# Fitting a nanobody to a DUF427 protein

A tryptophan sits in a loop of this target, a DUF427 domain-containing protein from Dikarya, right beside a proline. That pair is part of the site approached by a 118-residue nanobody. Everything said here about binding, structures and outcomes alike, comes from computational prediction rather than measurement.

Target sequence: MSCATAKIGKTVLAKTDQWECVEGNVYFPRSSLQDSTGAFSLVKCDASTHCPWKGKASYYDIVIAETETVISEAAWYYEEPYKAAQNIKDYIAFYKNKVDVVVVVE

Starting nanobody: QVQLQESGGGLVQAGGSLRLSCAASGTIGIFIFMGWYRQAPGKEREFVATIESDGTIEYADSVKGRFTISRDNAKNTVYLQMNSLKPEDTAVYYCAVGGEDRGPEAYWGQGTQVTVSS

A model of the two together, with the target as the first chain:
């Protein structure tokens, strides 16, 4: 039973048994986000980066409701990826130095 | 400041082989991923193969069984052995490496031309 989980402290951001791994980063489907609980929110920010083969990445800040902590530019996603990266369209990845991302493969 | 040196490109007949190398300097750590990408004229850049520090390897479907990626962590070098080359493999080949922050950006090489004649 394989599972990917993204969390900050005790706050679970995403959990799924189906994810994509690209260049060592875990890309979570949006359906796996635990954002309906009110424990955190993803706030789109103005940052962007560009990858020659994936396209333009857009970014979120993560706001933890309990502590009101803001983790700036902590997650990214591709709205209109290039052809080779269509498998991760709208999926969300997190910086591992800002978010605890754990994958268990069985 | 990471600097990447690619080598091994050139002109080869279809069915031939080439071995690309890309050495990274200017770092004190081991890259999380190293990879090869290519771009033919008028086309988008596409991934070819990646290898992570833990040995996990991915290939584009178009090169599976013909290309082999490997890395030497002591030398911060990534290699691409290209066998059974086809004219459609003609492209500028770029190496890319990911830093320890694991974000969506990479350090890119300048590229090396591979030309496969029929």
């Amino acid at each position: 039973m394989s599972c990917a989980t993204a969390k900050i402290g005790k706050t679970v951001l995403a959990k799924t048994d189906q994810w994509e791994c690209v260049e060592g980063n875990v890309y979570f489907p949006r359906s796996s986000l635990q954002d309906s609980t009110g424990a955190f929110s993803l706030v789109k920010c103005d940052a962007s980066t560009h990858c020659p083969w994936k396209g333009k990445a857009s970014y979120y800040d993560i706001v933890i409701a309990e502590t009101e902590t803001v983790i700036s530019e902590a997650a990214w996603y591709y709205e209109e990826p290039y052809k080779a990266a269509q498998n991760i369209k709208d999926y969300i990845a997190f910086y591992k130095n800002k978010v605890d991302v754990v994958v268990v493969v069985e | 400041q990471v600097q990447l040196q690619e080598s091994g490109g050139g002109l080869v007949q279809a069915g031939g082989s080439l071995r690309l190398s890309c050495a990274a300097s200017g770092t004190i750590g081991i890259f999380i991923f190293m990879g090869w990408y290519r771009q033919a004229p008028g086309k988008e850049r596409e991934f070819v193969a990646t290898i992570e520090s833990d040995g996990t390897i991915e290939y584009a479907d178009s090169v599976k069984g013909r290309f082999t990626i490997s890395r030497d962590n002591a030398k911060n070098t990534v290699y691409l052995q290209m066998n059974s080359l086809k004219p459609e493999d003609t492209a500028v080949y770029y190496c890319a490496v990911g830093g320890e922050d694991r974000g969506p950006e990479a350090y890119w090489g300048q590229g090396t031309q591979v030309t496969v004649s029929s």

Numbering runs sequentially along each chain, with no antibody scheme. In the starting model, the nanobody's framework residues Tyr37, Phe47 and Trp108 gather around the target's Trp53, while Arg45 and Trp108 rest against its Pro52. The binding loops CDR1 and CDR2 meet the target's Glu23 and Gly24, and CDR3 reaches its Asn25, Thr49, Trp76, Tyr95 and Lys96.

Every substitution is in the nanobody, and each design is compared with the baseline, the best sequence up to that point.

## p.Gly103Ser

What does a small polar side chain do in CDR3? The p.Gly103Ser design scores far below the baseline. Gly103 hydrogen-bonds through its backbone to the target's Asn25, whereas the serine version has no reliable docked position. Glycine may allow a backbone shape that serine adopts less easily.

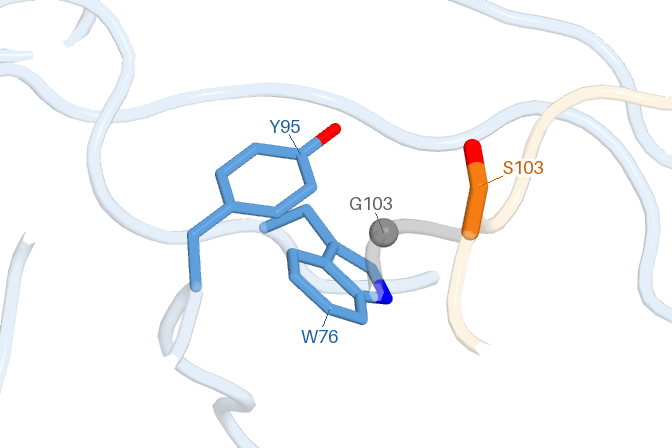
The p.Gly103Ser site near the target's Trp76 and Tyr95, with the old side chain gray, the new one orange and target residues blue. Dashes in these pictures mark polar contacts in a single prediction; the description keeps to bonds found in a majority of the models.

## p.Gly29Ser and p.Arg102Lys

How do p.Gly29Ser in CDR1 and p.Arg102Lys in CDR3 fare together? They are predicted to improve binding, and both enter the baseline. Position 29 has no consistent target contact either way. Arg102 lies against the target's Lys96, positive beside positive, and bonds through its backbone to Asn25. Lys102 gives up both contacts and only grazes the target's Tyr95. Less repulsion could explain the gain, though neither substitution is tested alone.

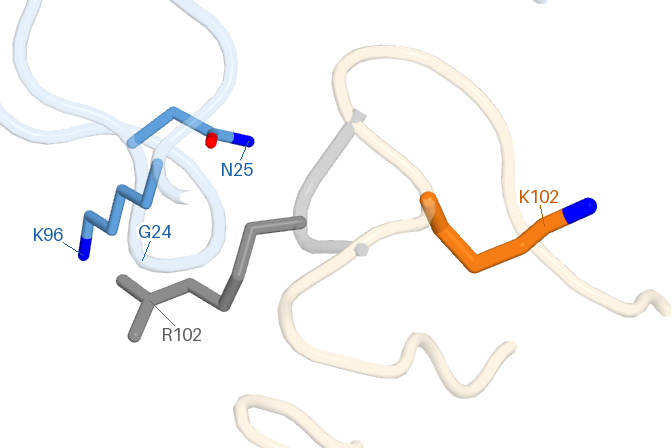
The p.Arg102Lys site with the target's Gly24, Asn25 and Lys96.

## p.Gly103Tyr and p.Pro104Asn

What happens with p.Gly103Tyr and p.Pro104Asn side by side? This design scores below the baseline. Tyr103 keeps the backbone bond to the target's Asn25 and adds contact with Tyr95. Pro104 nestles against the target's Trp76 and Tyr95; its replacement keeps Trp76 and hydrogen-bonds to Tyr59, Trp76 and Tyr78. These extra contacts may not repay the loss of glycine's freedom and proline's rigidity.

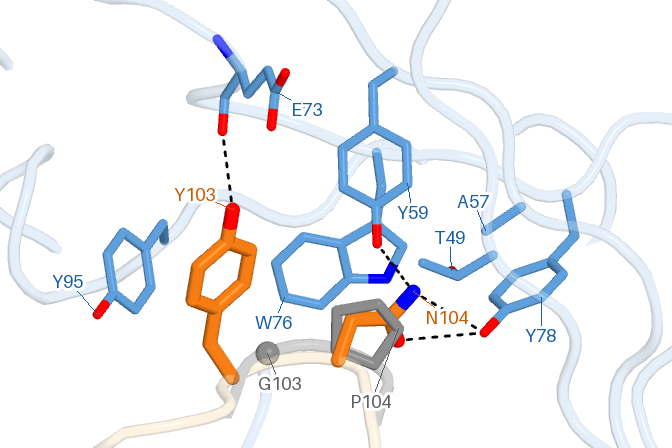
The p.Gly103Tyr and p.Pro104Asn sites with target residues including Tyr59, Trp76, Tyr78 and Tyr95.

## p.Asp101Val and p.Pro104Leu

Does a more hydrophobic CDR3 suit the site? Together, p.Asp101Val and p.Pro104Leu are predicted to impair binding severely. Asp101 only brushes the target's Tyr95 and Asn97, so the lost proline looks the likelier cause. However, the variant yields no dependable complex, and the two effects cannot be separated.

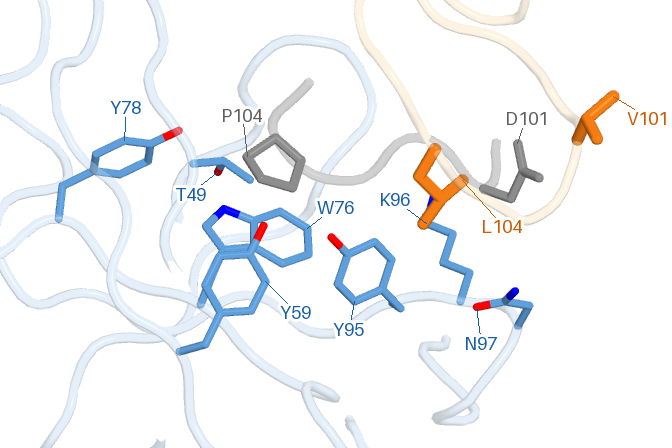
The p.Asp101Val and p.Pro104Leu variant overlaid on the baseline pose, near the target's Trp76, Tyr95 and Asn97.

## p.Asp101Asn and p.Gly103Ser

What about pairing p.Asp101Asn with p.Gly103Ser? The pair scores far below the baseline. Asparagine removes a charge at the edge of the interface, and the model cannot place this nanobody with confidence. Ser103 alone has the same effect, so little can be concluded about Asn101.

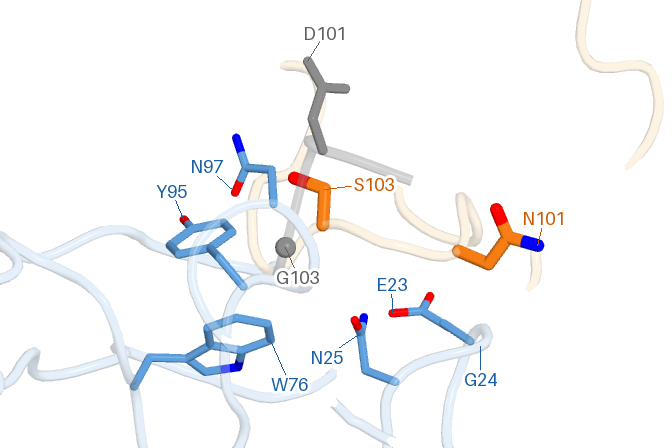
The p.Asp101Asn and p.Gly103Ser sites with the target's Asn25, Trp76, Tyr95 and Asn97.

## p.Ala106Ile

Is a larger side chain useful late in CDR3? With p.Ala106Ile, the design scores below the baseline. Ala106 has no lasting target contact, while isoleucine reaches the target's Glu23. A hydrocarbon may be a poor neighbor for that carboxylate, which already hydrogen-bonds to the nanobody's Tyr37.

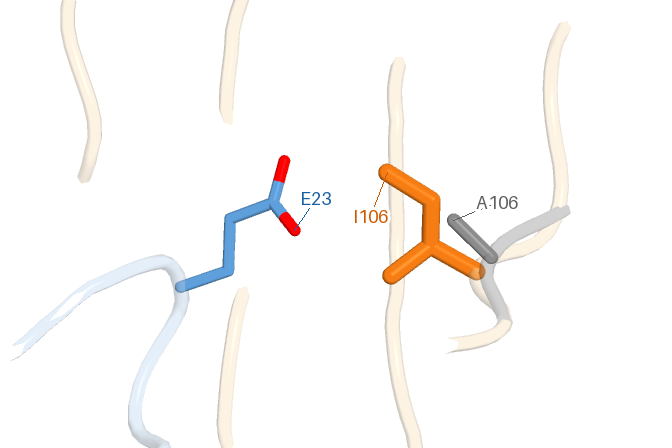
The p.Ala106Ile site beside the target's Glu23.

## p.Phe33Asn

Can an amide replace the aromatic ring in CDR1? The p.Phe33Asn substitution is predicted to impair binding sharply. Phe33 lies against the target's Glu23, and with asparagine no convincing pose emerges. The ring probably supplies a broad packing surface that a short polar group cannot.

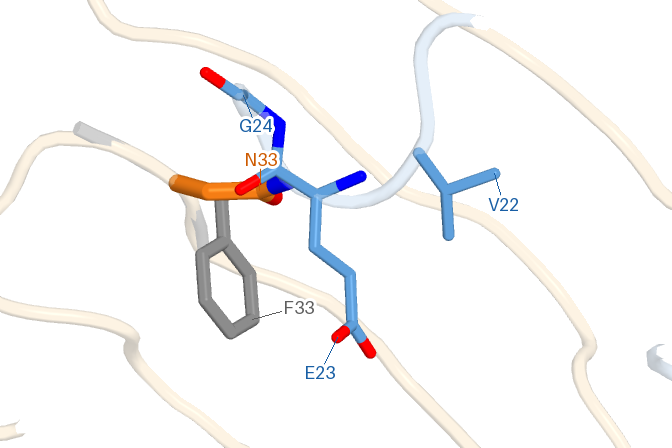
The p.Phe33Asn variant overlaid on the baseline pose, near the target's Val22, Glu23 and Gly24.

## p.Pro104Val

How does p.Pro104Val do on its own? It scores far below the baseline. Valine is nonpolar and close to proline in size, yet the arrangement against the target's Trp76 and Tyr95 gives way to uncertain docking. Proline's ring, which restrains the backbone, seems to matter beyond its hydrophobicity.

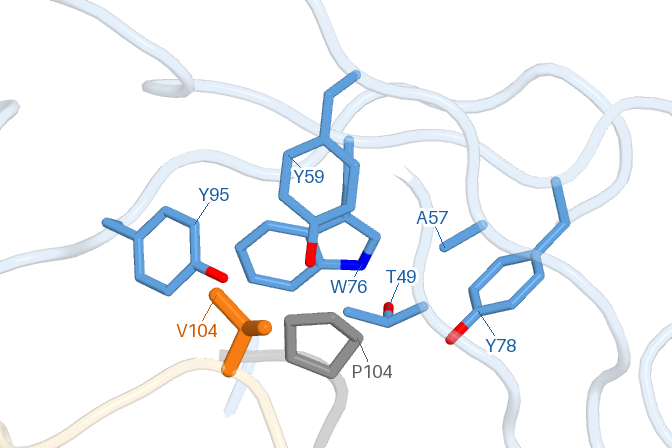
The p.Pro104Val variant overlaid on the baseline pose, near the target's Tyr59, Trp76, Tyr78 and Tyr95.

## p.Ile32Asn

What does p.Ile32Asn do to CDR1? It brings a large drop, scoring well below the baseline. Ile32 rests on the target's Gly24, and the variant has no trustworthy pose. Asparagine may lose that packing without placing its amide near a useful partner.

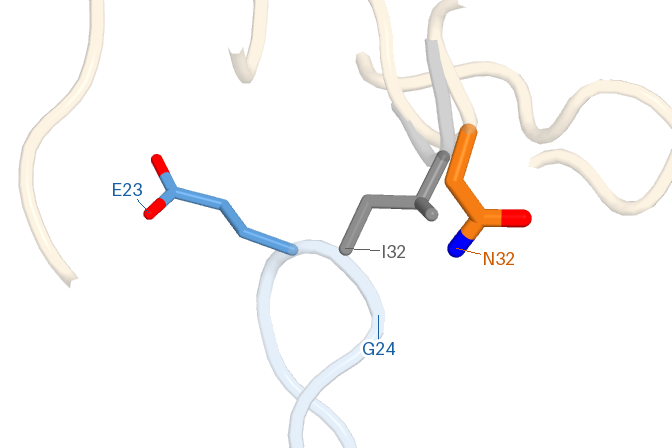
The p.Ile32Asn variant overlaid on the baseline pose, near the target's Glu23 and Gly24.

## p.Phe33Tyr

Does one added hydroxyl matter? Here it does: p.Phe33Tyr is predicted to impair binding greatly. Tyrosine lies against the target's Glu23 just as phenylalanine does, so the contacts do not explain the loss.

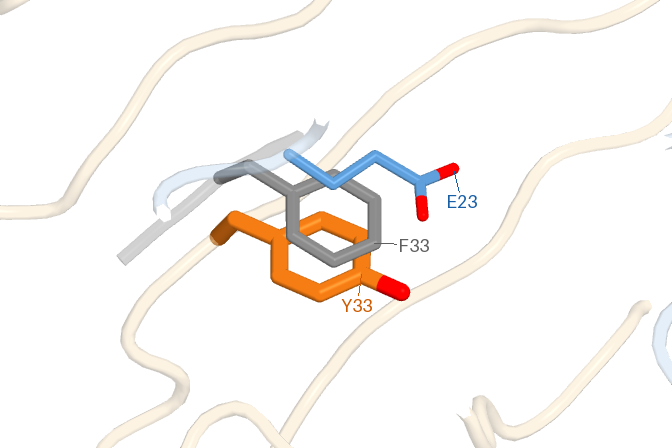
The p.Phe33Tyr site beside the target's Glu23.

## p.Asp101Arg and p.Gly103Leu

How does CDR3 take p.Asp101Arg with p.Gly103Leu? The design scores far below the baseline, and its placement is unreliable. Arginine brings positive charge toward the region of the target's Lys96, while leucine replaces the glycine that bonds to Asn25. Either change could be responsible.

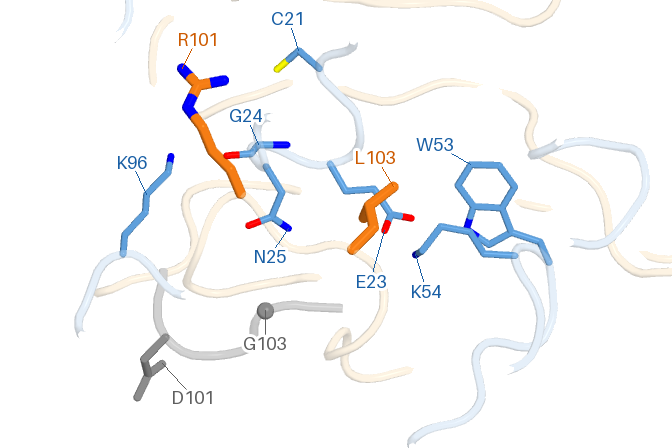
The p.Asp101Arg and p.Gly103Leu variant overlaid on the baseline pose, with target residues including Glu23, Asn25 and Lys96.

## p.Pro104Arg

Could arginine serve at position 104? The p.Pro104Arg design scores far below the baseline. Arginine can stack on aromatic rings such as the target's Trp76 and Tyr95, but no credible complex results. A long, charged chain is apparently a poor stand-in for a compact ring.

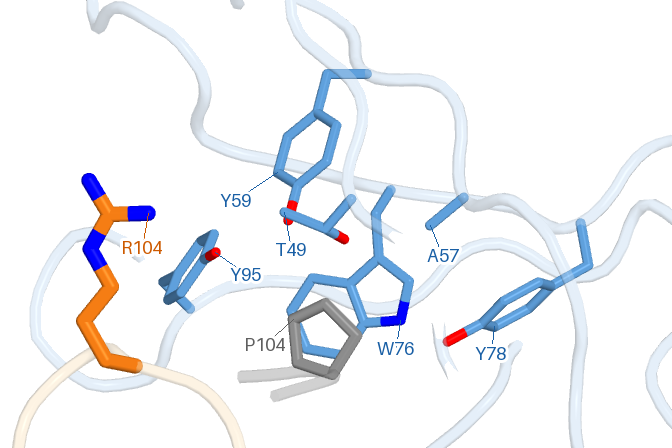
The p.Pro104Arg variant overlaid on the baseline pose, near the target's Tyr59, Trp76, Tyr78 and Tyr95.

## p.Glu52Lys

What follows from reversing a charge in CDR2? The p.Glu52Lys substitution is predicted to impair binding heavily. Glu52 touches the target's Gly24 and hydrogen-bonds to its backbone; with lysine, the docking is uncertain. A carboxylate accepts hydrogen bonds and lysine's amine donates them, so the swap probably breaks that link.

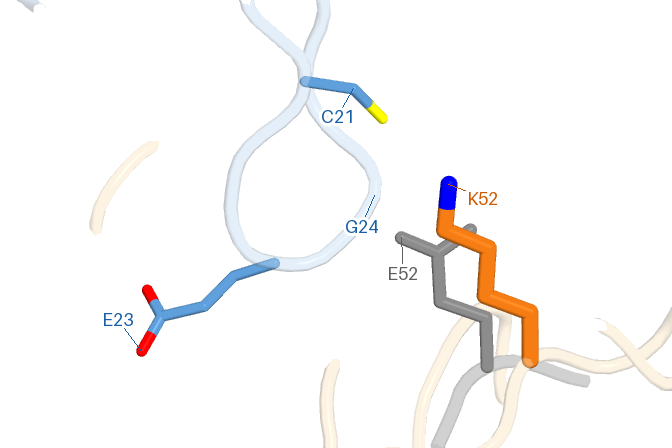
The p.Glu52Lys site with the target's Cys21, Glu23 and Gly24.

## p.Pro104Lys

And lysine in place of proline? With p.Pro104Lys, the design scores far below the baseline and lacks a well-defined pose. Like arginine, lysine frees the backbone and brings charge to the target's Trp76 and Tyr95, and both changes may be costly.

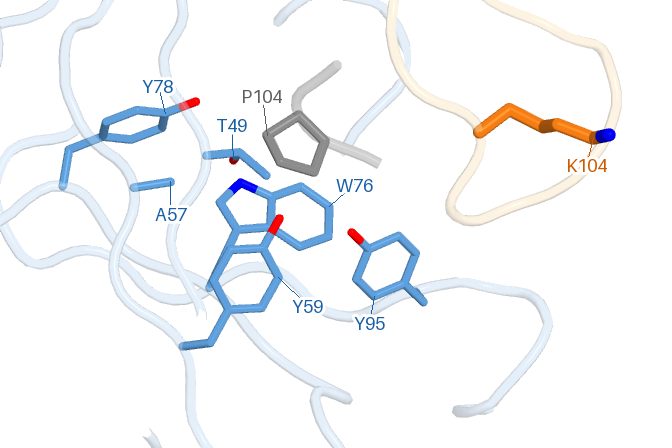
The p.Pro104Lys variant overlaid on the baseline pose, near the target's Tyr59, Trp76, Tyr78 and Tyr95.

## p.Pro104Phe

Would an aromatic ring suit this position? A large impairment of binding is predicted for p.Pro104Phe. Phenylalanine could in principle stack with the target's Trp76 or Tyr95, but the model finds no secure placement. Proline's shape appears to count for more than chemical likeness to the target.

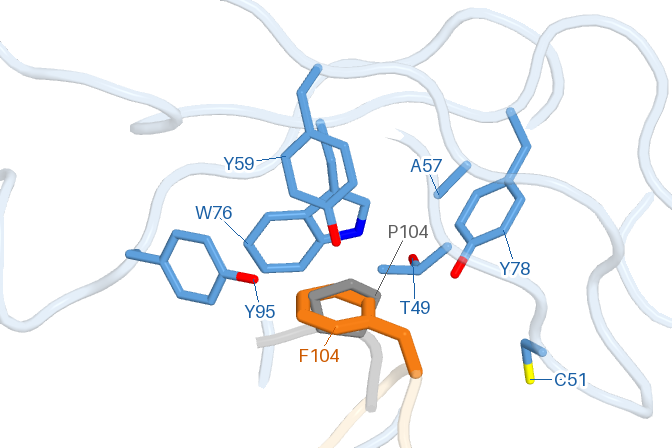
The p.Pro104Phe site with target residues including Tyr59, Trp76, Tyr78 and Tyr95.

## p.Gly99Leu

What does p.Gly99Leu do near the start of CDR3? It scores above the baseline and is carried forward. Neither glycine nor leucine touches the target consistently, but the nanobody's Asp101 now settles against the target's Asn97. The benefit is probably indirect, with leucine steadying or repositioning the loop.

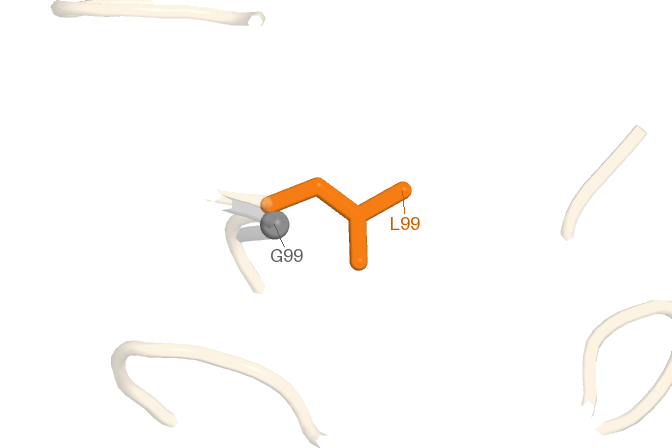
The p.Gly99Leu site, with no target residue close enough to be drawn.

## p.Phe33Tyr and p.Gly103Asn

How do p.Phe33Tyr and p.Gly103Asn perform together? They score far below the new baseline. Tyr33 still meets the target's Glu23, and Asn103 hydrogen-bonds to Asn25 and, through its backbone, to Tyr95. Meanwhile the nanobody's Glu100 and Asp101 lose contact with the target's Lys96 and Asn97, suggesting a shifted loop. Tyr33 is already costly alone, so the share due to Asn103 is unclear.

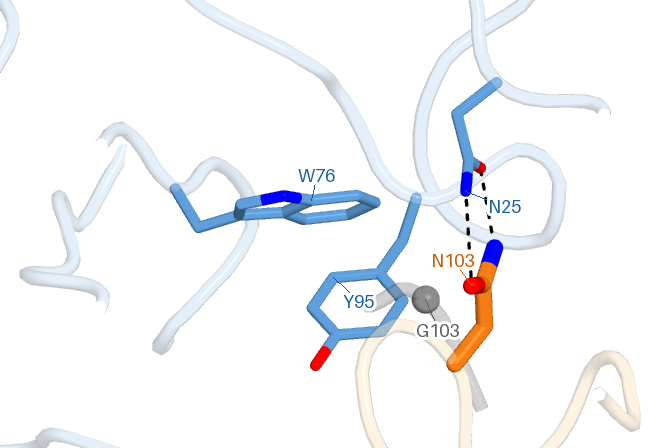
The p.Gly103Asn site with the target's Asn25, Trp76 and Tyr95.

## p.Pro104Gly

What if position 104 has no side chain? The p.Pro104Gly design scores far below the baseline, with no reliable binding mode. Glycine removes both the surface that meets the target's Trp76 and Tyr95 and the restraint on the backbone. Excess bulk therefore seems unlikely to be the whole problem with replacing proline.

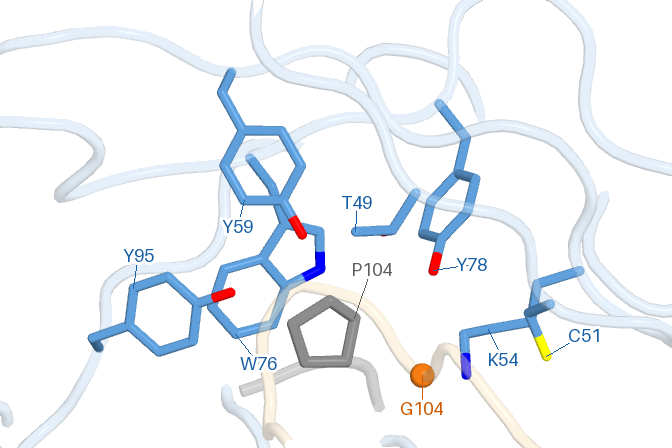
The p.Pro104Gly site with target residues including Tyr59, Trp76, Tyr78 and Tyr95.

## p.Ile32Gln

How does glutamine fare at position 32? The p.Ile32Gln substitution is predicted to improve binding and joins the baseline. Glutamine keeps isoleucine's contact with the target's Gly24 and adds hydrogen bonds to Asn25, Lys96 and the backbone of Glu23. It is one methylene longer than asparagine, which plausibly lets its amide reach partners that the shorter side chain cannot.

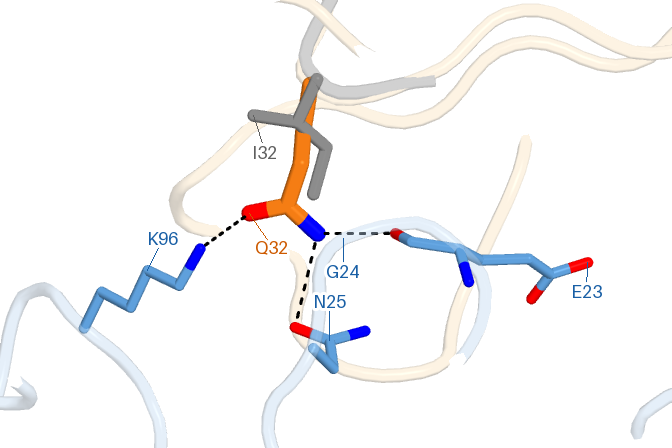
The p.Ile32Gln site with the target's Glu23, Gly24, Asn25 and Lys96.

## What this target wants from a binder

The best design carries p.Gly29Ser, p.Ile32Gln, p.Gly99Leu and p.Arg102Lys. It scores far above the starting nanobody, and its interface is predicted with confidence.

Final nanobody: QVQLQESGGGLVQAGGSLRLSCAASGTISIFQFMGWYRQAPGKEREFVATIESDGTIEYADSVKGRFTISRDNAKNTVYLQMNSLKPEDTAVYYCAVGLEDKGPEAYWGQGTQVTVSS

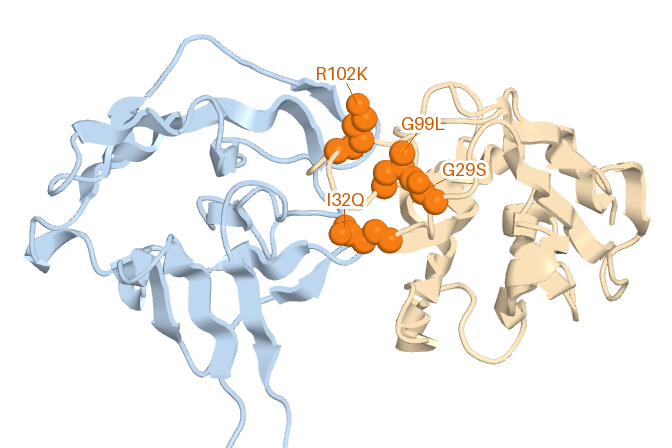
The final complex, with the target pale blue, the nanobody pale orange and side chains that differ from the start as orange spheres.

The models keep the nanobody's aromatic Tyr37, Phe47 and Trp108 around the target's Trp53, with Arg45 on Pro52 and Glu44 on Tyr82, although none of these framework positions is varied. Along the target's Glu23 to Asn25, the predictions favor a long amide at nanobody position 32, phenylalanine at 33 and the hydrogen-bond acceptor Glu52.

In CDR3, they favor Gly103 for the backbone bond to the target's Asn25 and Pro104 against its Trp76 and Tyr95. They also favor leucine at 99, with Glu100 and Asp101 beside the target's Lys96 and Asn97.

The predictions argue against replacing the Gly103–Pro104 pair, and against asparagine at 32, asparagine or tyrosine at 33, lysine at 52 and isoleucine at 106. More tentatively, they discourage positive charge close to the target's Lys96. Added contacts appear most useful when they leave the existing fit intact.